The target is a HEPN domain-containing protein. The binder is modelled against a site made of helices and neighbouring loops, where aromatic and aliphatic side chains lie among charged ones.

Target sequence: MKRQHKEESLRWFTQAKDEFEDADELRKRGRFYLALFHFQQATEKVLKAYLYLRVESVEVFLTHSISDLLESVLEIDPDFKEVIQAKKLDKYYILTRYPNGLPGGVPSRFFDDPKEAEEAMLLARNVVELVERKIAVNGN

Starting design, a helical minibinder of 91 residues: GLSLAEKAYEKYLAFIGNAFLDLFEHFLEKGADLAETIRRFFKGFYNNAPKEEAEAFAEAAKEIVEKYKDKLGEQKEELEDLVKEMEEELQ

Every effect described here comes from a computed assessment of a predicted interface, so neither structures nor outcomes are measured.

Q: Binder Lys30, in helix 1, forms a salt bridge with target Asp112. What does Lys30→Arg do?

A: The change is predicted to be harmless but no help, and the starting design stays. Arginine pairs with target Asp113 instead, so one salt bridge probably just replaces another.

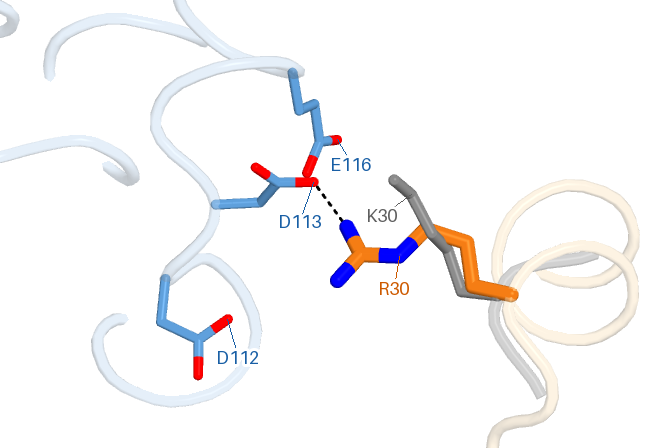
Lys30→Arg with the old binder laid onto the new pose, showing the old side chain in gray, the new in orange, and target Asp112, Asp113 and Glu116 in blue. These views use one predicted model apiece and draw its polar contacts as dashes; some don't hold up in repeat predictions, and the text doesn't count them.

Q: Binder Phe15, in helix 1, rests against target His64, Ser65, Asp90 and Tyr93. How does Phe15→Met fare?

A: It is predicted to be harmful. The variant cannot be placed reliably on the target, though a flexible methionine plausibly covers this patch less well than a flat ring.

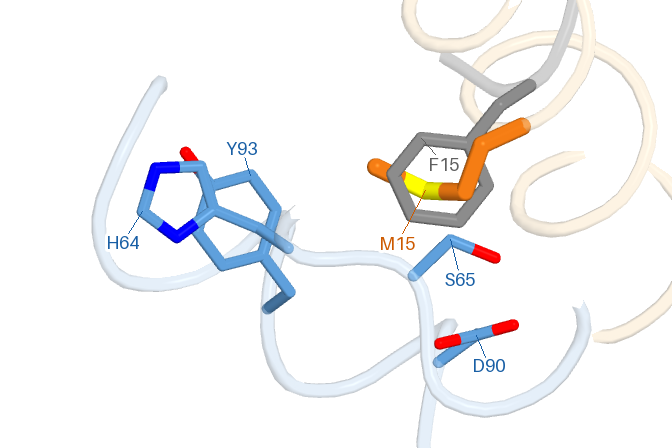
Phe15→Met beside target His64, Ser65, Asp90 and Tyr93.

Q: Binder Phe27, in helix 1, touches target Pro103 and Phe110, while binder Glu53, in helix 3, bonds with target Arg97 and Tyr98. What about Phe27→Ile with Glu53→Met?

A: The pair is predicted to be damaging, and no trustworthy arrangement emerges. Losing the ring, the charge or both could be responsible.

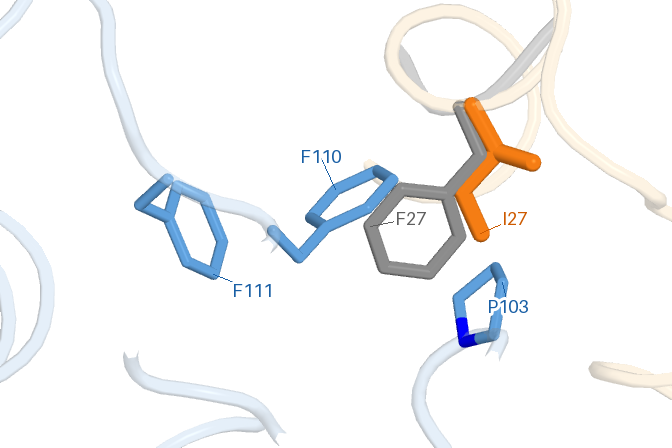
Phe27→Ile with target Pro103, Phe110 and Phe111.

Q: Binder Arg40, in helix 2, lies against the target loop at Pro103 and Gly104. What follows from Arg40→Glu?

A: Reversing the charge is predicted to be strongly advantageous, and this becomes the best design so far. Glutamate meets target Phe110, binder Phe41 gains a backbone hydrogen bond to target Tyr98, and binder Phe45 reaches target Arg97. An acid may suit the neighbourhood of target Arg109 better, letting helix 2 settle.

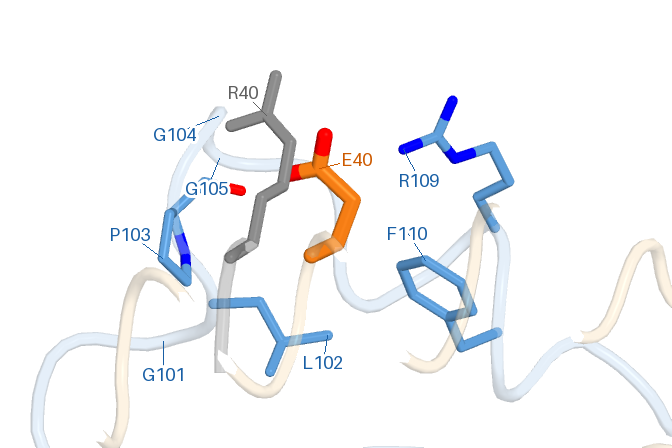
Arg40→Glu with target Gly101 through Gly105, Arg109 and Phe110.

Q: Binder Phe41, in helix 2, now touches target Ile94, Tyr98, Leu102, Phe110 and Phe111. What happens with Phe41→Ile?

A: This variant is predicted to be harmful. Isoleucine only grazes target Leu102, so it apparently lacks the reach to span this hydrophobic cluster.

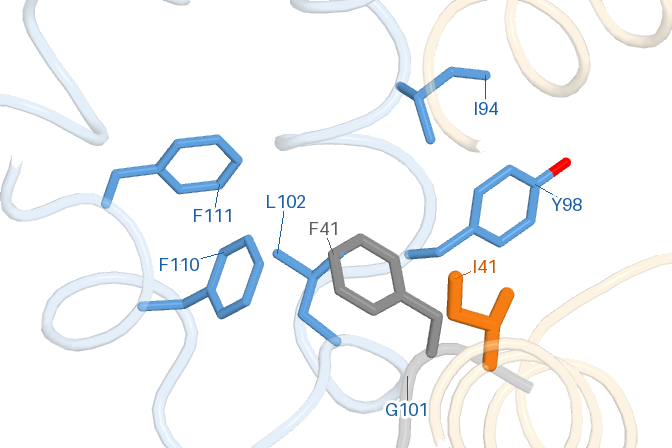
Phe41→Ile among target Ile94, Tyr98, Leu102, Phe110 and Phe111.

Q: Binder Tyr12, in helix 1, leans on target His64 and Tyr93. What would you expect of Tyr12→Pro?

A: Proline is predicted to be severely damaging. It keeps no stable contact, the binder shifts, and other helix 1 residues let go of target Asp68, Tyr93 and Ile94. The missing ring probably matters, and proline, lacking a backbone NH, may also distort the helix.

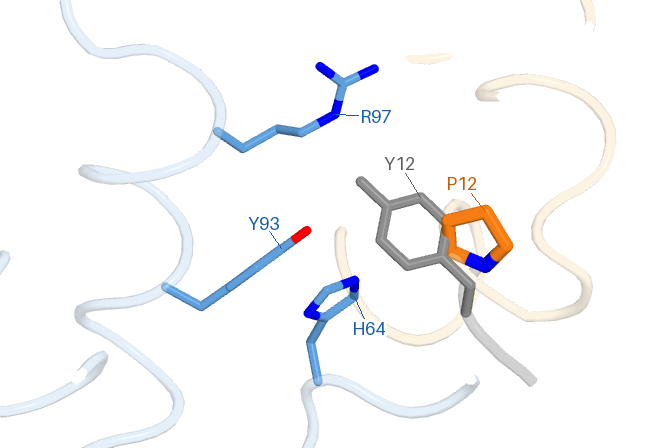
Tyr12→Pro near target His64, Tyr93 and Arg97.

Q: In helix 2, binder Glu36 pairs with target Arg109, and binder Glu40 touches target Phe110. How do Glu36→Ala and Glu40→Gln do together?

A: They are predicted to be harmful. The salt bridge goes, glutamine merely brushes target Pro103 and Gly104, and binder Phe41 loses target Tyr98. Negative charge seems useful here, though the two effects cannot be separated.

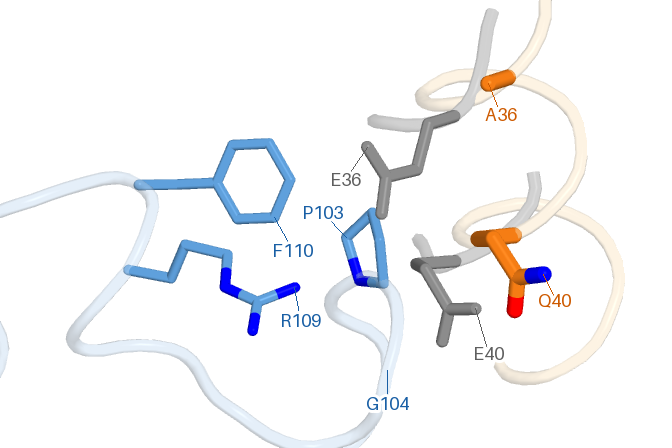
Glu40→Gln and Glu36→Ala with target Pro103, Gly104, Arg109 and Phe110.

Q: Return to binder Phe41, amid the cluster around target Ile94 and Phe110. What does Phe41→Val bring?

A: Valine is predicted to be damaging. Of the ring's partners it retains only target Tyr98. As with isoleucine, a small branched side chain likely leaves the space underfilled.

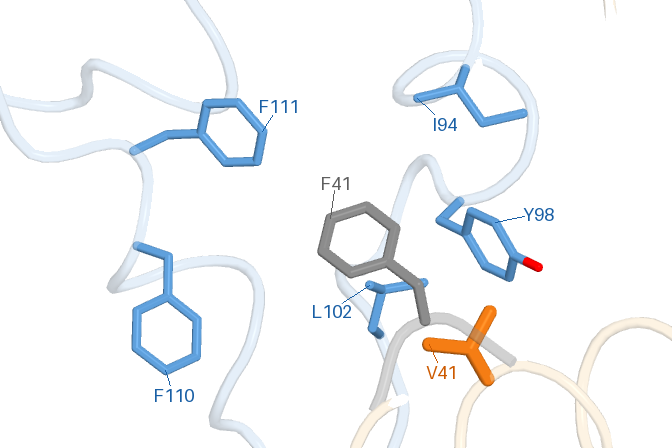
Phe41→Val with target Ile94, Tyr98, Leu102, Phe110 and Phe111.

Q: Binder Ala19, in helix 1, sits against target Ile94, and binder Glu36 pairs with target Arg109. What of Ala19→Phe plus Glu36→Gln?

A: The combination is predicted to be very harmful, leaving the binder's placement uncertain. A ring may be too bulky where a methyl group fits, but the lost charge could also contribute.

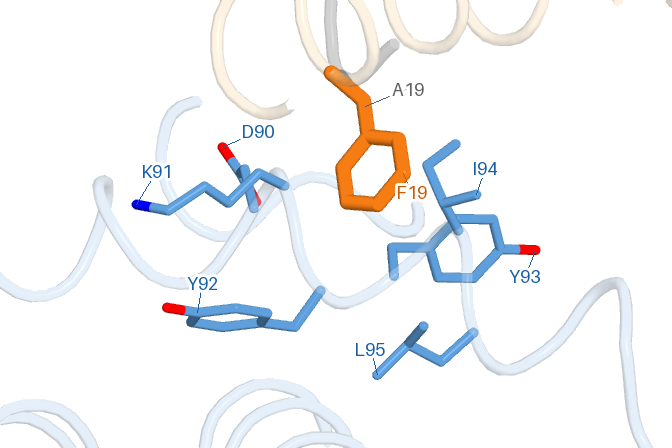
Ala19→Phe, with the variant laid onto the earlier design's pose, beside target Asp90 through Leu95.

Q: Binder Phe27 now lies against target Phe110 and Phe111. How does Phe27→Ala turn out?

A: Trimming the ring is predicted to be harmful. Alanine keeps only target Phe110, and nearby binder His26 loses its packing with target Lys91 and Glu116. The ring probably steadies this end of helix 1.

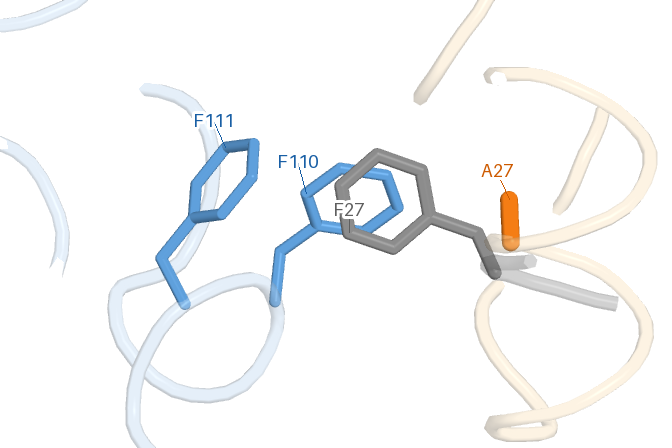
Phe27→Ala next to target Phe110 and Phe111.

Q: Binder His26, in helix 1, touches target Lys91 and Glu116 and hydrogen-bonds to the latter. What does His26→Phe do?

A: It is predicted to be highly damaging. Phenylalanine touches the same two residues but cannot make the hydrogen bond, which suggests that the target's carboxylate needs a polar partner.

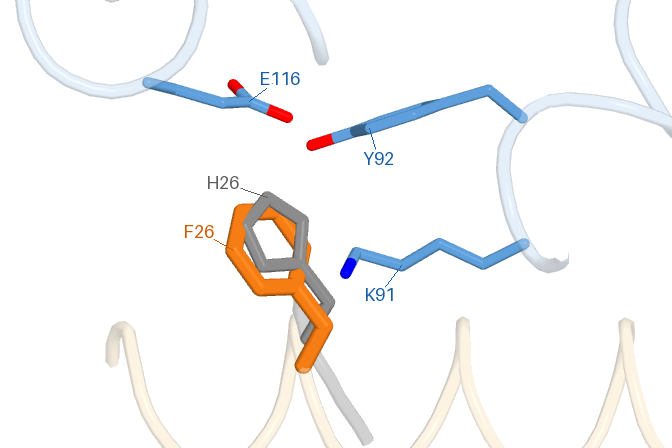
His26→Phe with target Lys91, Tyr92 and Glu116.

Q: Binder Glu53, in helix 3, makes a salt bridge with target Arg97. What comes of Glu53→Asp?

A: Shortening the acid is predicted to be harmful. The bridge survives, but binder Phe41 loses target Tyr98 and binder Thr37 loses target Phe110. Holding the bridge with a shorter arm may pull helix 2 out of place.

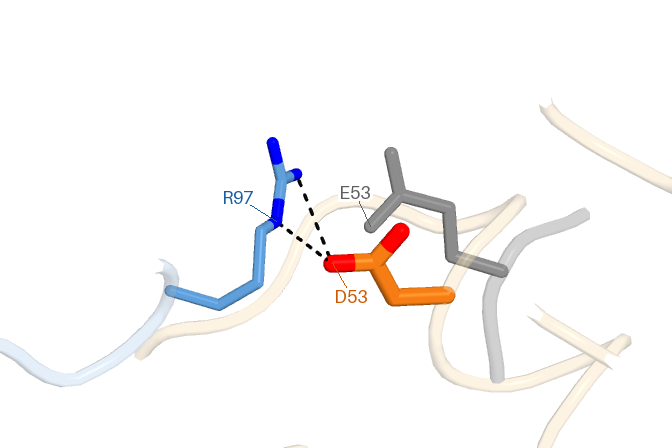
Glu53→Asp and target Arg97.

Q: Binder Tyr12 contacts target His64 and Tyr93, whereas binder Phe57, in helix 3, has no consistent target partner. What about Tyr12→Asp with Phe57→Tyr?

A: Together they are predicted to be severely damaging. Aspartate hydrogen-bonds to target Tyr93, but binder Ile16 and Leu23 lose their hold on target Tyr93 and Ile94. The new tyrosine stays unengaged. Losing the ring at position 12 is the likelier cause, although this variant does not isolate it.

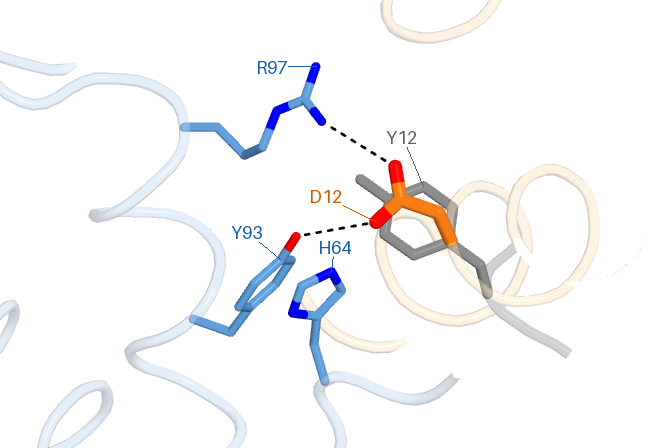
Tyr12→Asp near target His64, Tyr93 and Arg97.

Q: In helix 1, binder Ala8 grazes target Leu62, and binder Phe27 meets target Phe110 and Phe111. How do Ala8→Gly and Phe27→Gly fare?

A: This pair is predicted to be harmful. Little contact remains at either position, the binder moves, and its Ala19 and Phe20 leave target Ile94. Lost packing and a floppier helix are both plausible causes.

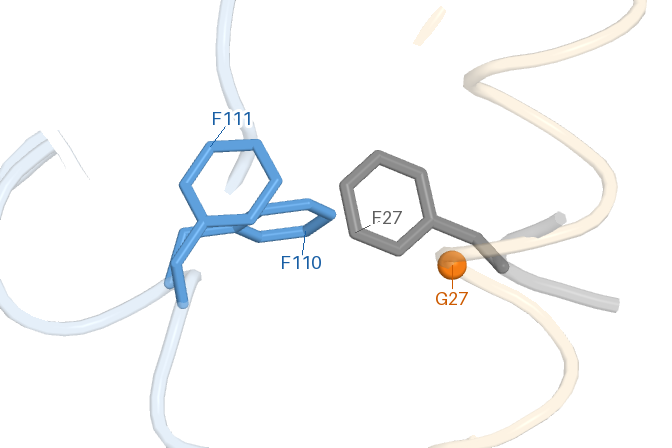
Phe27→Gly beside target Phe110 and Phe111.

Q: Binder Asp22, in helix 1, touches target Lys91, and binder Thr37, in helix 2, touches target Phe110. What follows from Asp22→Met with Thr37→Val?

A: The two are predicted to be helpful, and both join Glu40 in the best design so far. Methionine spreads across target Lys88, Asp90 and Lys91, and valine stays on target Phe110, although binder Lys11 loses its salt bridge to target Asp68. Added nonpolar contact at either position could explain the gain.

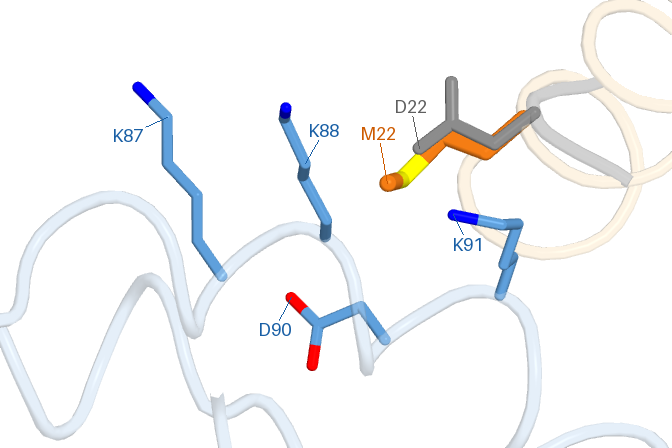
Asp22→Met with target Lys87, Lys88, Asp90 and Lys91.

Q: Binder Phe20, in helix 1, rests on target Ile94. What happens with Phe20→Ile?

A: Isoleucine is predicted to be advantageous and is carried forward. It still meets target Ile94, which binder Phe45 now reaches and binder Ala19 leaves, while binder Tyr12 gains a hydrogen bond to target Arg97. A smaller side chain may let its neighbours seat better.

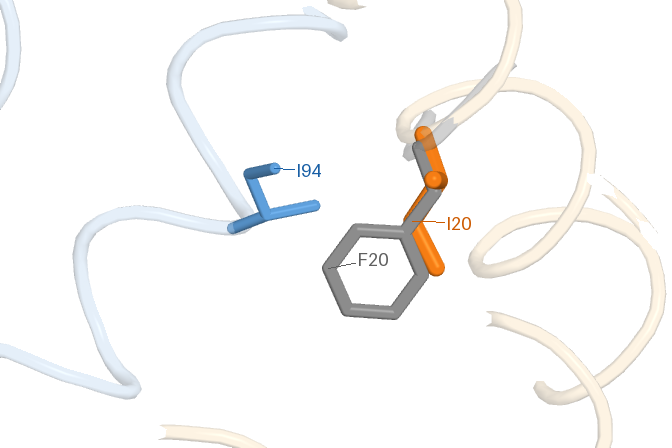
Phe20→Ile against target Ile94.

Q: With binder Ile20 now against target Ile94, what does Ile20→Leu do?

A: Leucine is predicted to be tolerated, with no real difference, so isoleucine stays. The contact persists and binder Ala19 regains target Ile94. Size seems to matter more here than branching.

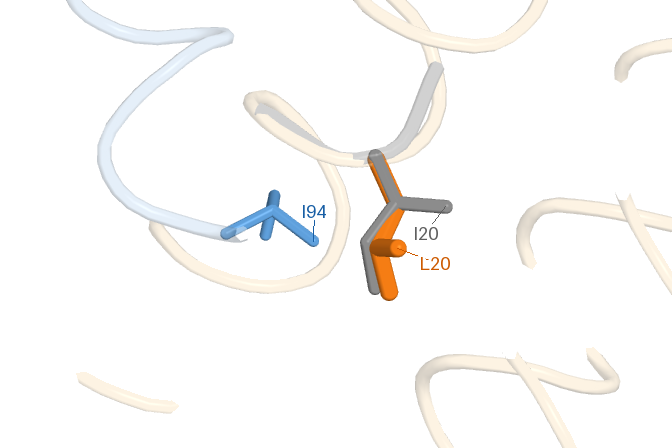
Ile20→Leu against target Ile94.

Q: In helix 2, binder Val37 touches target Phe110, and binder Phe42 just brushes target Tyr98. What would you expect of Val37→Trp with Phe42→Tyr?

A: The variant is predicted to be damaging. Tryptophan holds target Phe110 but binder Phe41 loses it, and the tyrosine finds no lasting partner. The large indole may displace its neighbour, though either change could be responsible.

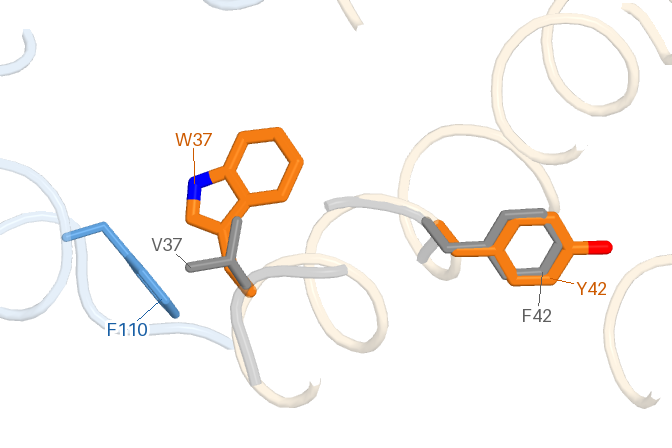
Val37→Trp and Phe42→Tyr with target Phe110.

The best design overall carries Phe20→Ile, Asp22→Met, Thr37→Val and Arg40→Glu. Together these are predicted to be strongly advantageous over the start, and the interface is modelled with confidence.

Final sequence: GLSLAEKAYEKYLAFIGNAILMLFEHFLEKGADLAEVIREFFKGFYNNAPKEEAEAFAEAAKEIVEKYKDKLGEQKEELEDLVKEMEEELQ

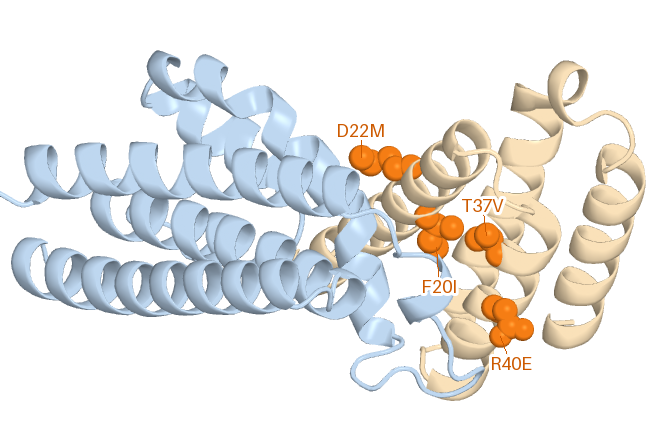
The whole final complex, with the target in pale blue, the binder in pale orange and the side chains that differ from the start as orange spheres.

What, then, does this target want? The predictions favor a hydrophobic face over target Tyr93, Ile94, Tyr98, Phe110 and Phe111, carried by aromatic rings at binder positions 12, 15, 27 and 41. Between the rings they favor moderate aliphatic side chains: isoleucine or leucine at 20, and methionine at 22 with valine at 37, tested only as a pair. Around that face they favor binder His26 hydrogen-bonding to target Glu116, a full-length glutamate at binder position 53 for target Arg97, and an acid at binder position 40, perhaps supported by another at 36.

They argue against shrinking those four rings, putting proline at 12, removing the hydrogen bond at 26 or keeping arginine at 40. Bulky rings at 19 and 37 and glycines in helix 1 also look unfavorable, though that evidence comes only from paired changes.